# A nanobody against the ArsD repressor

We began with a 123-residue nanobody set against the arsenical resistance operon transcriptional repressor ArsD, from an unclassified Chloroflexota bacterium. Nothing was assayed: every structure and every effect on binding came from a model.

Target sequence: MNPTIRVTVIDDSQAEKCEGRCGLDLSRRETFISAAEALDRLFAGRVQLQYHELSDPQVGASYPDIAQKVATGSLALPLLLVNGKVRISGYFDIDLMQRVIQTEMEIEEP

Starting nanobody: QVQLQESGGGLVQAGSSLRLACAATGSSFIFHAIGWYRQAPGKQRGMVAIIRISGITEYADSVKGRFTISRDNAKNTVYLQMNSLKPEDTATYYCHAETGEWSPDIDEPLEYWGQGTQVTVSS

Co-folded model of the target and the binder:
């Protein structure tokens, strides 16, 4: 059984909506399911996708450094974390997610 | 909290069929993968069949062609149809789910196990 790579998206569904070209909105359950299915097929079950709402107090308490950096503008939502490390800040789509995840797999393989 | 409840086990004769069900209760979480493992006394627990969120299935070599896993995504329920049962299939069958795919609750466990259901196949 291959080790699972945990991919976490942190966003704020209550933030102002974007105008024009928007990235993925994984706070929507149907969008999350579609992304998770696509990543599962592409990476042969090695990727587990998670979504956390930053405005949830439990999430903010669990990610205090991230919450502070978002509040100060050092990081912009949405965030993509791979195995707990921030890899994308501000915007992503499924294509960018795939490329970043693939790069992380190559770094961690022997 | 998610709880996995197995049902459908029992004592049957060789060549018979059984259908196991595993129902997830207490949550609407999305499972990354859900399936069945089995353990006979004195042996290691081993994978039997898994269905992933994409619908892709995986089977142990010893059950291919005889067992079929299926999933009702709307009910978070997985089924294992076991045909042409052999005495070697005798074991406790455990439902297993990898979770945390989508959750507002960050402290949710990464996986769940059922309590197990006994399948005994007599000659």

Numbering runs sequentially along each chain, with no antibody scheme. The nanobody lay across a helix and a strand of ArsD. Its CDR2 met the helix around target D40, its CDR1 reached both elements, and its CDR3 followed the strand from target Q48 to H52.

Each candidate carried one or more swaps in the binder and was compared with the reference, meaning the best design up to that point.

## The aromatic patch and the helix

We start with W102→V in CDR3, where the tryptophan packed against target F32 and Y51. The swap was predicted to weaken affinity. No reliable pose emerged, perhaps because valine is too short to span those rings.

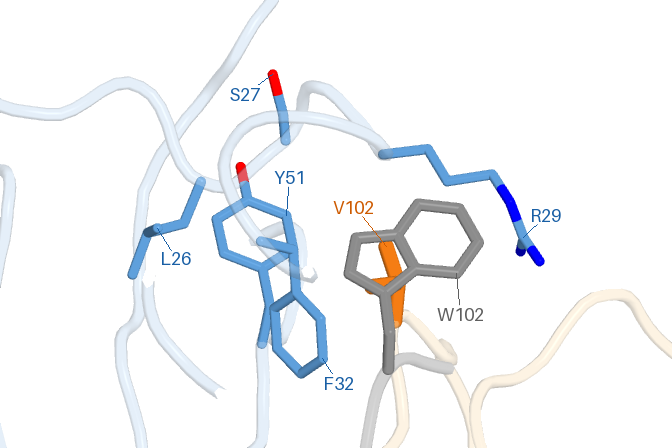
W102→V near target F32 and Y51, with the old side chain gray, the new one orange and target residues blue. The close-ups each come from a single predicted structure, whose polar contacts are dashed; the text counts only contacts that most of the models share.

Next came R52→K in CDR2. The arginine formed a salt bridge with target D40 and lay against A44 and G45. With lysine in place, the binder underperformed the reference in the model, and its placement was uncertain. Lysine keeps the charge, so arginine's reach and flat guanidinium group probably mattered too.

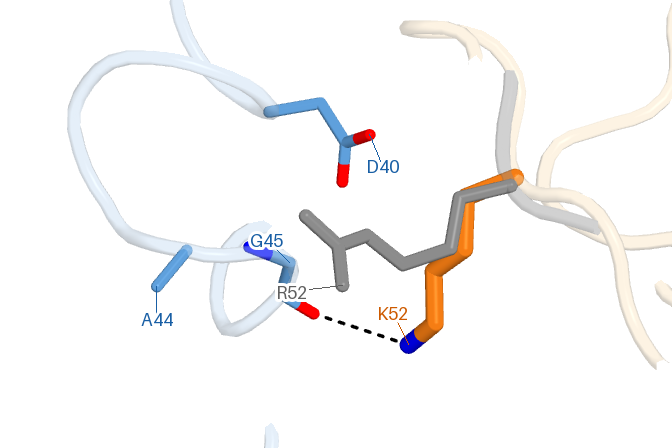
R52→K beside target D40, A44 and G45.

I53→R replaced an isoleucine resting on target A36 and D40. The computed verdict was a loss. The complex could not be modelled with confidence; a long, charged chain may fit this helix surface poorly.

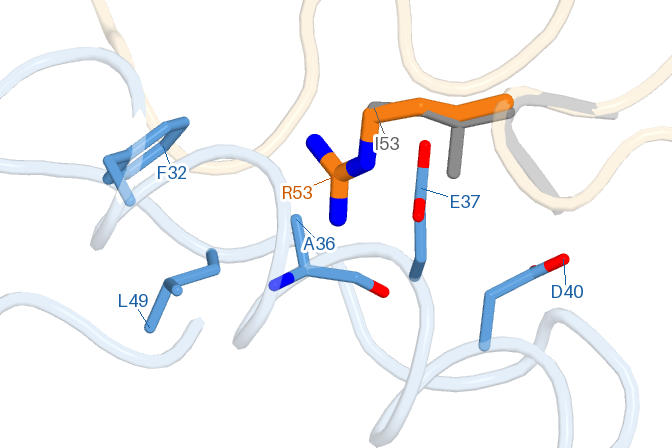
I53→R near target A36, E37 and D40, with the variant laid onto the earlier pose.

R52→P returned to the arginine paired with target D40. Predicted affinity fell, and no dependable pose was found. Proline cannot form that salt bridge, and it may also have bent the loop.

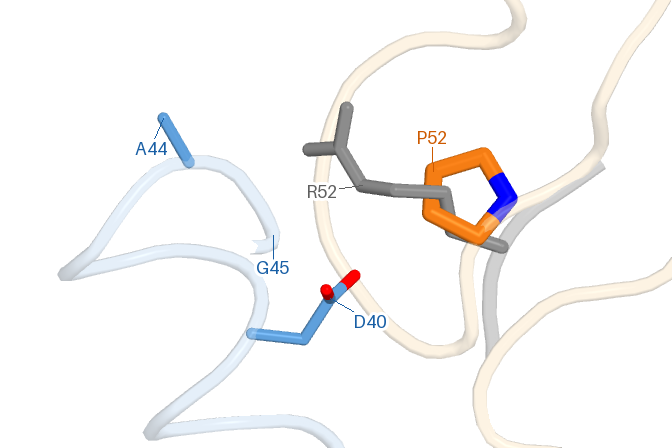
R52→P near target D40, A44 and G45, with the variant laid onto the earlier pose.

## Along the strand

In CDR1, H32→G removed a histidine that hydrogen-bonded to the backbone of target G45 and V47 and touched Q48. The modelled binder fell short of the reference. Its pose was unresolved, plausibly because glycine has no side chain to hold that stretch of backbone.

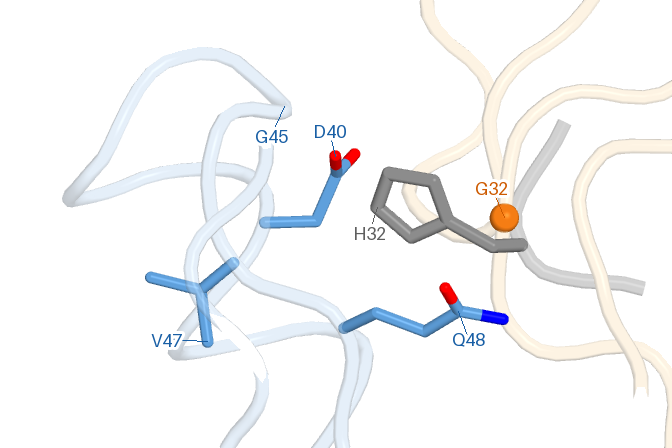
H32→G beside target G45, V47 and Q48.

W102→Y put a different ring where tryptophan met target F32 and Y51. The prediction was a loss, without a trustworthy pose. Taken with valine, this suggested that the site needs the full indole, and that aromatic character alone is insufficient.

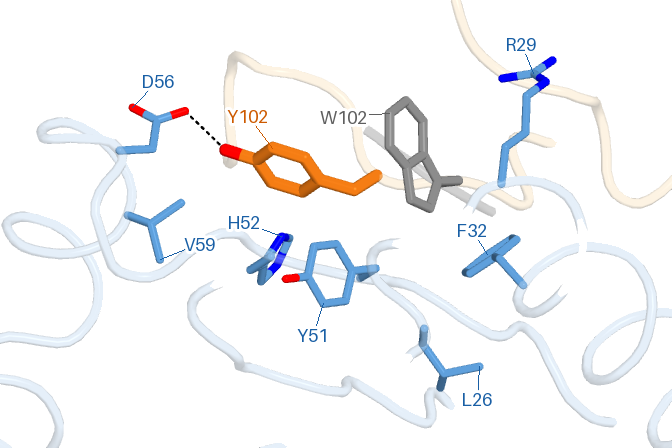
W102→Y near target F32 and Y51.

P104→Y changed a CDR3 proline that only grazed target D56, Q58 and V59. The swap lowered predicted affinity and left the docking uncertain. Such faint contacts explain little, though proline may have been shaping the loop.

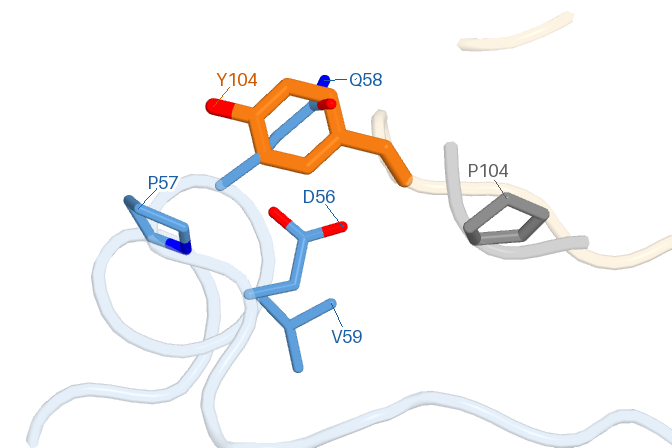
P104→Y near target D56, Q58 and V59, with the variant laid onto the earlier pose.

## CDR2 and the helix

One candidate combined I50→A and I53→F. Binder I50 had no lasting target contact, while I53 sat on target A36 and D40. With both in place, the binder was predicted to trail the reference. No convincing pose formed. The ring may have crowded the helix, or alanine may have undermined the loop; we cannot separate the two.

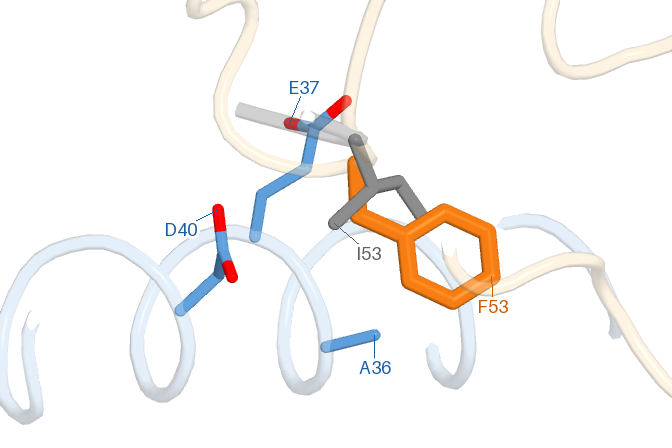
I53→F beside target A36, E37 and D40.

S54→N altered a serine that hydrogen-bonded to target D40 through both backbone and side chain, and touched R41. The computed result was a loss, with no settled placement. Asparagine can also hydrogen-bond, but probably lacked the compact geometry needed here.

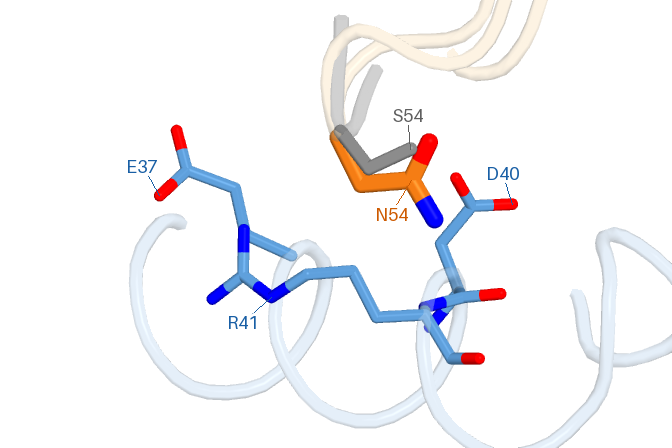
S54→N near target D40 and R41, with the variant laid onto the earlier pose.

## CDR3 and CDR2 on the helix face

G100→L came together with I106→P. The glycine hardly reached target L49 and Q50, whereas the isoleucine packed on H52, S62 and Y63. The pair improved predicted affinity and became the reference.

The pose shifted. L100 settled on target F32 and I33, P106 made no steady contact, and binder E101 gained a salt bridge to target R6, while CDR1 gave up some contacts. Leucine may have covered exposed hydrophobic surface and proline may have stiffened the loop, but neither was tested alone.

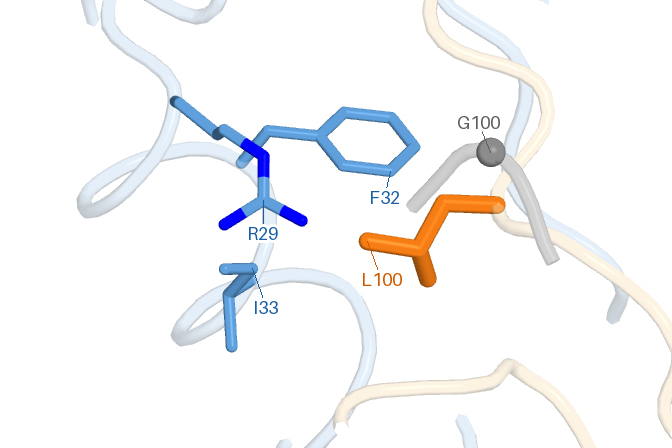
G100→L near target R29, F32 and I33, with the old binder laid onto the new pose.

S54→K revisited the serine bonded to target D40. In the model, this binder performed far worse than the reference and had no credible pose. Lysine might pair with D40, but it also brings positive charge near target R41. As with asparagine, a larger side chain probably disrupted serine's close fit.

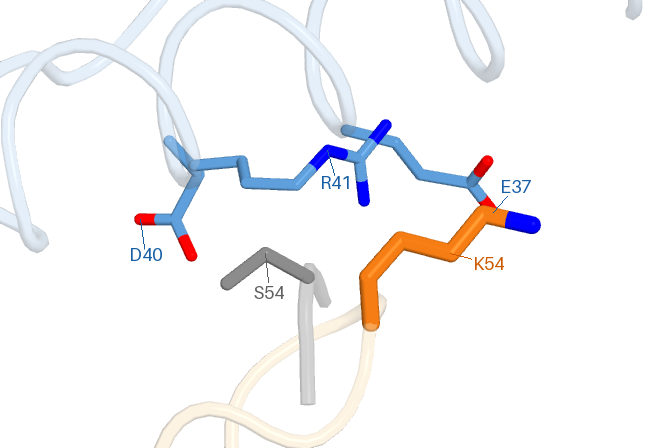
S54→K near target E37, D40 and R41, with the variant laid onto the earlier pose.

## CDR3 between helix and strand

Then came E101→P. The glutamate had its salt bridge to target R6, hydrogen bonds to Q48 and Q50, and a backbone pairing with Y51. The predicted verdict was a gain, and this candidate became the reference.

Proline gave up the side-chain bonds but kept the Y51 pairing and the packing on Q50. Binder I30 regained target R29 and F32, although L100 left I33 and S103 lost its hold on H52 and E53. Setting the loop's shape may have been worth more than an exposed salt bridge.

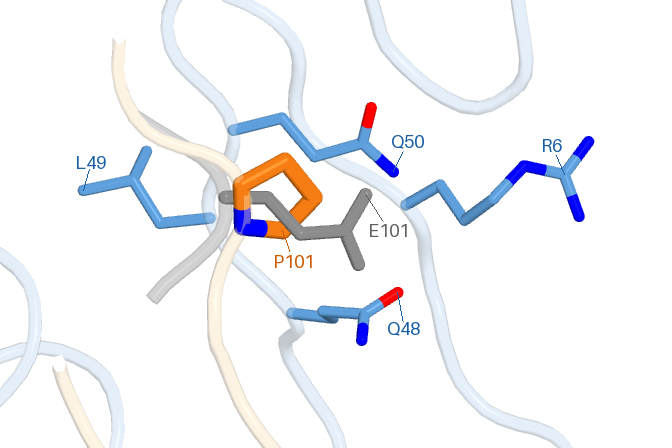
E101→P beside target R6, Q48 and Q50.

L100→M was paired with W102→I. Leucine lay on target F32 and Q48; tryptophan by now covered S27 through R29, F32 and Y51, and hydrogen-bonded to the L26 backbone. Predicted affinity dropped sharply.

Methionine reached further, to target A36 and L49, but isoleucine kept only R29 and F32, and binder P101 lost its pairing with Y51. The earlier swaps at 102 make the missing indole a likely cause, though methionine may have contributed.

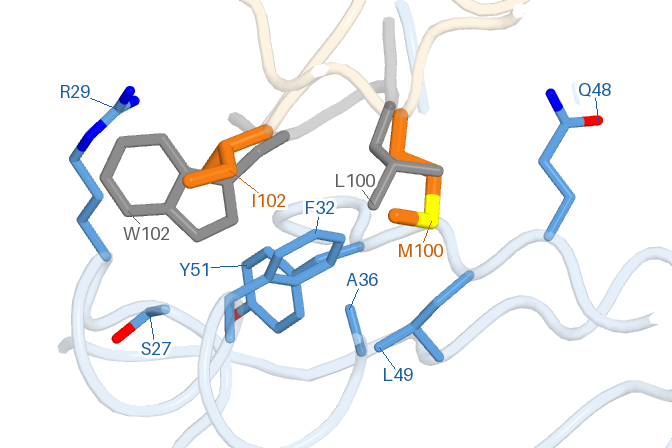
W102→I and L100→M near target R29, F32, Q48 and Y51.

S103→R changed a serine that packed on target Y51 and paired with its backbone. With arginine in place, the binder was predicted to outperform the reference, and took over that role. It kept those contacts and reached target E53, while binder P104 came to rest on H52. The longer chain probably added useful packing. Its charge may also suit E53, though no salt bridge was seen.

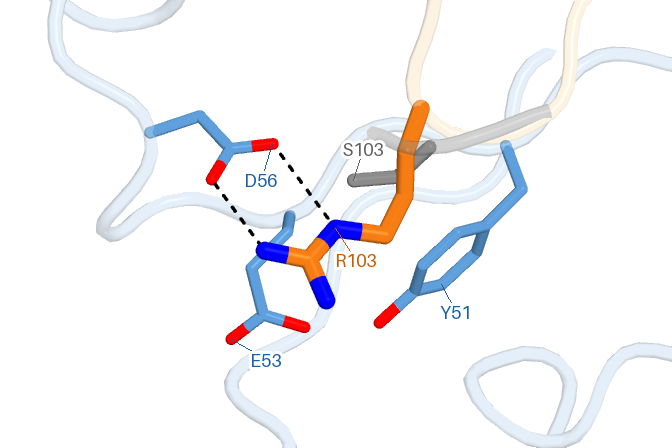
S103→R beside target Y51, E53 and D56.

L100→P and P106→V arrived together. Leucine had packed on target F32 and Q48, while the proline at 106 had no steady partner. The computed verdict was a heavy loss.

V106 picked up target Q58, V59 and S62, but P100 lost steady contact and binder H32 lost its bond to target V47. The new peripheral packing apparently could not offset disruption at the centre, although the blame cannot be assigned to one swap.

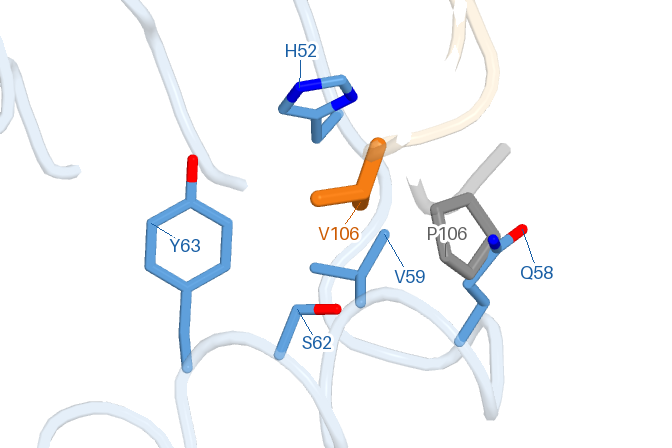
P106→V near target Q58, V59 and S62, with the old binder laid onto the new pose.

W102→G with R103→H replaced both the tryptophan spanning target L26 to Y51's ring and the arginine lying on Y51 and E53. The pair greatly weakened predicted affinity.

The pose moved, and G102 only brushed target Y51. H103 took up part of tryptophan's role, bonding to the L26 backbone and touching F32 and Y51, but the backbone pairing at 103 disappeared. One small ring probably could not do the work of both residues.

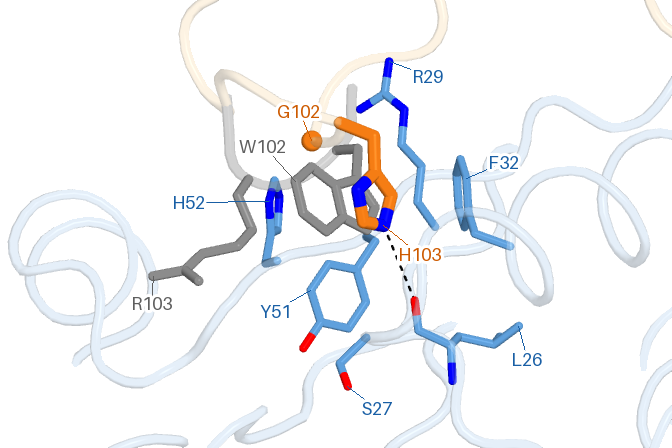
W102→G and R103→H near target L26, F32 and Y51, with the old binder laid onto the new pose.

L100→I changed only the branching of the side chain on target F32 and Q48. The modelled binder underperformed the reference. Isoleucine kept F32 but lost Q48; binder H32 also lost its bond to target V47, and W102 left R28. Branching next to the backbone may have nudged the neighbouring residues out of place.

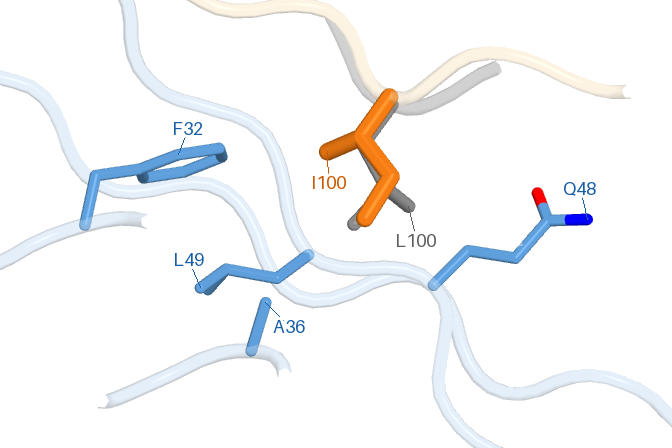
L100→I beside target F32, A36, Q48 and L49.

P101→L was combined with R103→G. Both old residues paired with the backbone of target Y51, with proline packing on Q50 and arginine on Y51 and E53. The prediction was a loss.

Both backbone pairings survived and both new residues reached target H52, but the packing from 103 was gone. The loop may also have loosened, since a rigid residue left and a flexible one arrived.

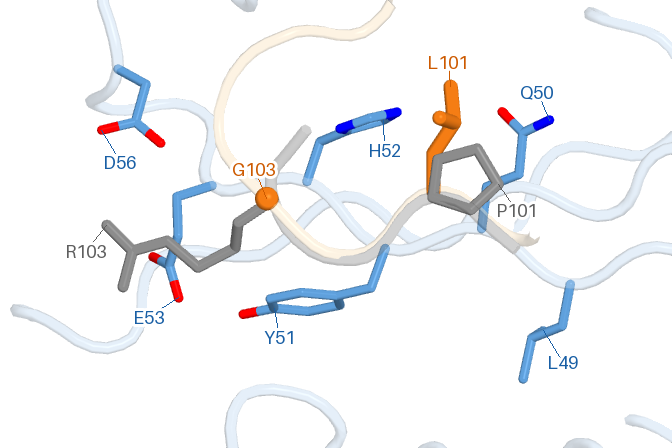
P101→L and R103→G along target Q50, Y51, H52 and E53.

## What ArsD asks of a binder

The best design carried G100→L, E101→P, S103→R and I106→P. It was predicted to bind far better than the start, with a confidently modelled interface.

Final nanobody: QVQLQESGGGLVQAGSSLRLACAATGSSFIFHAIGWYRQAPGKQRGMVAIIRISGITEYADSVKGRFTISRDNAKNTVYLQMNSLKPEDTATYYCHAETLPWRPDPDEPLEYWGQGTQVTVSS

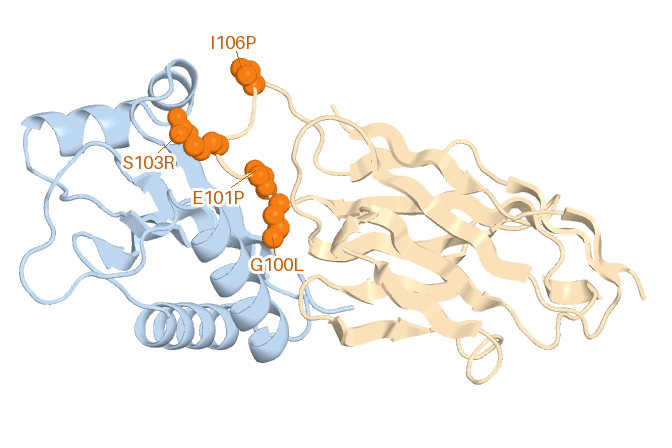
The whole final complex, with the target pale blue, the binder pale orange and side chains that differ from the start as orange spheres.

On the helix, the predictions favored arginine at binder 52 and a small serine at 54, both holding target D40, with isoleucine between them. In CDR1, I30 covered target R29, F32 and I33, and histidine at 32 bonded to the V47 backbone.

In CDR3, they favored leucine at 100 and tryptophan at 102 around target F32, with proline at 101 and arginine at 103 pairing with the backbone of target Y51. Proline was preferred to tyrosine at 104, while the separate value of P106 remained unknown.

They argued against shrinking the tryptophan, enlarging residues 53 or 54, stripping the side chain from 32, and assuming that lysine can stand in for arginine or isoleucine for leucine. Extra contacts did not rescue candidates that disturbed the fit around target F32 and Y51.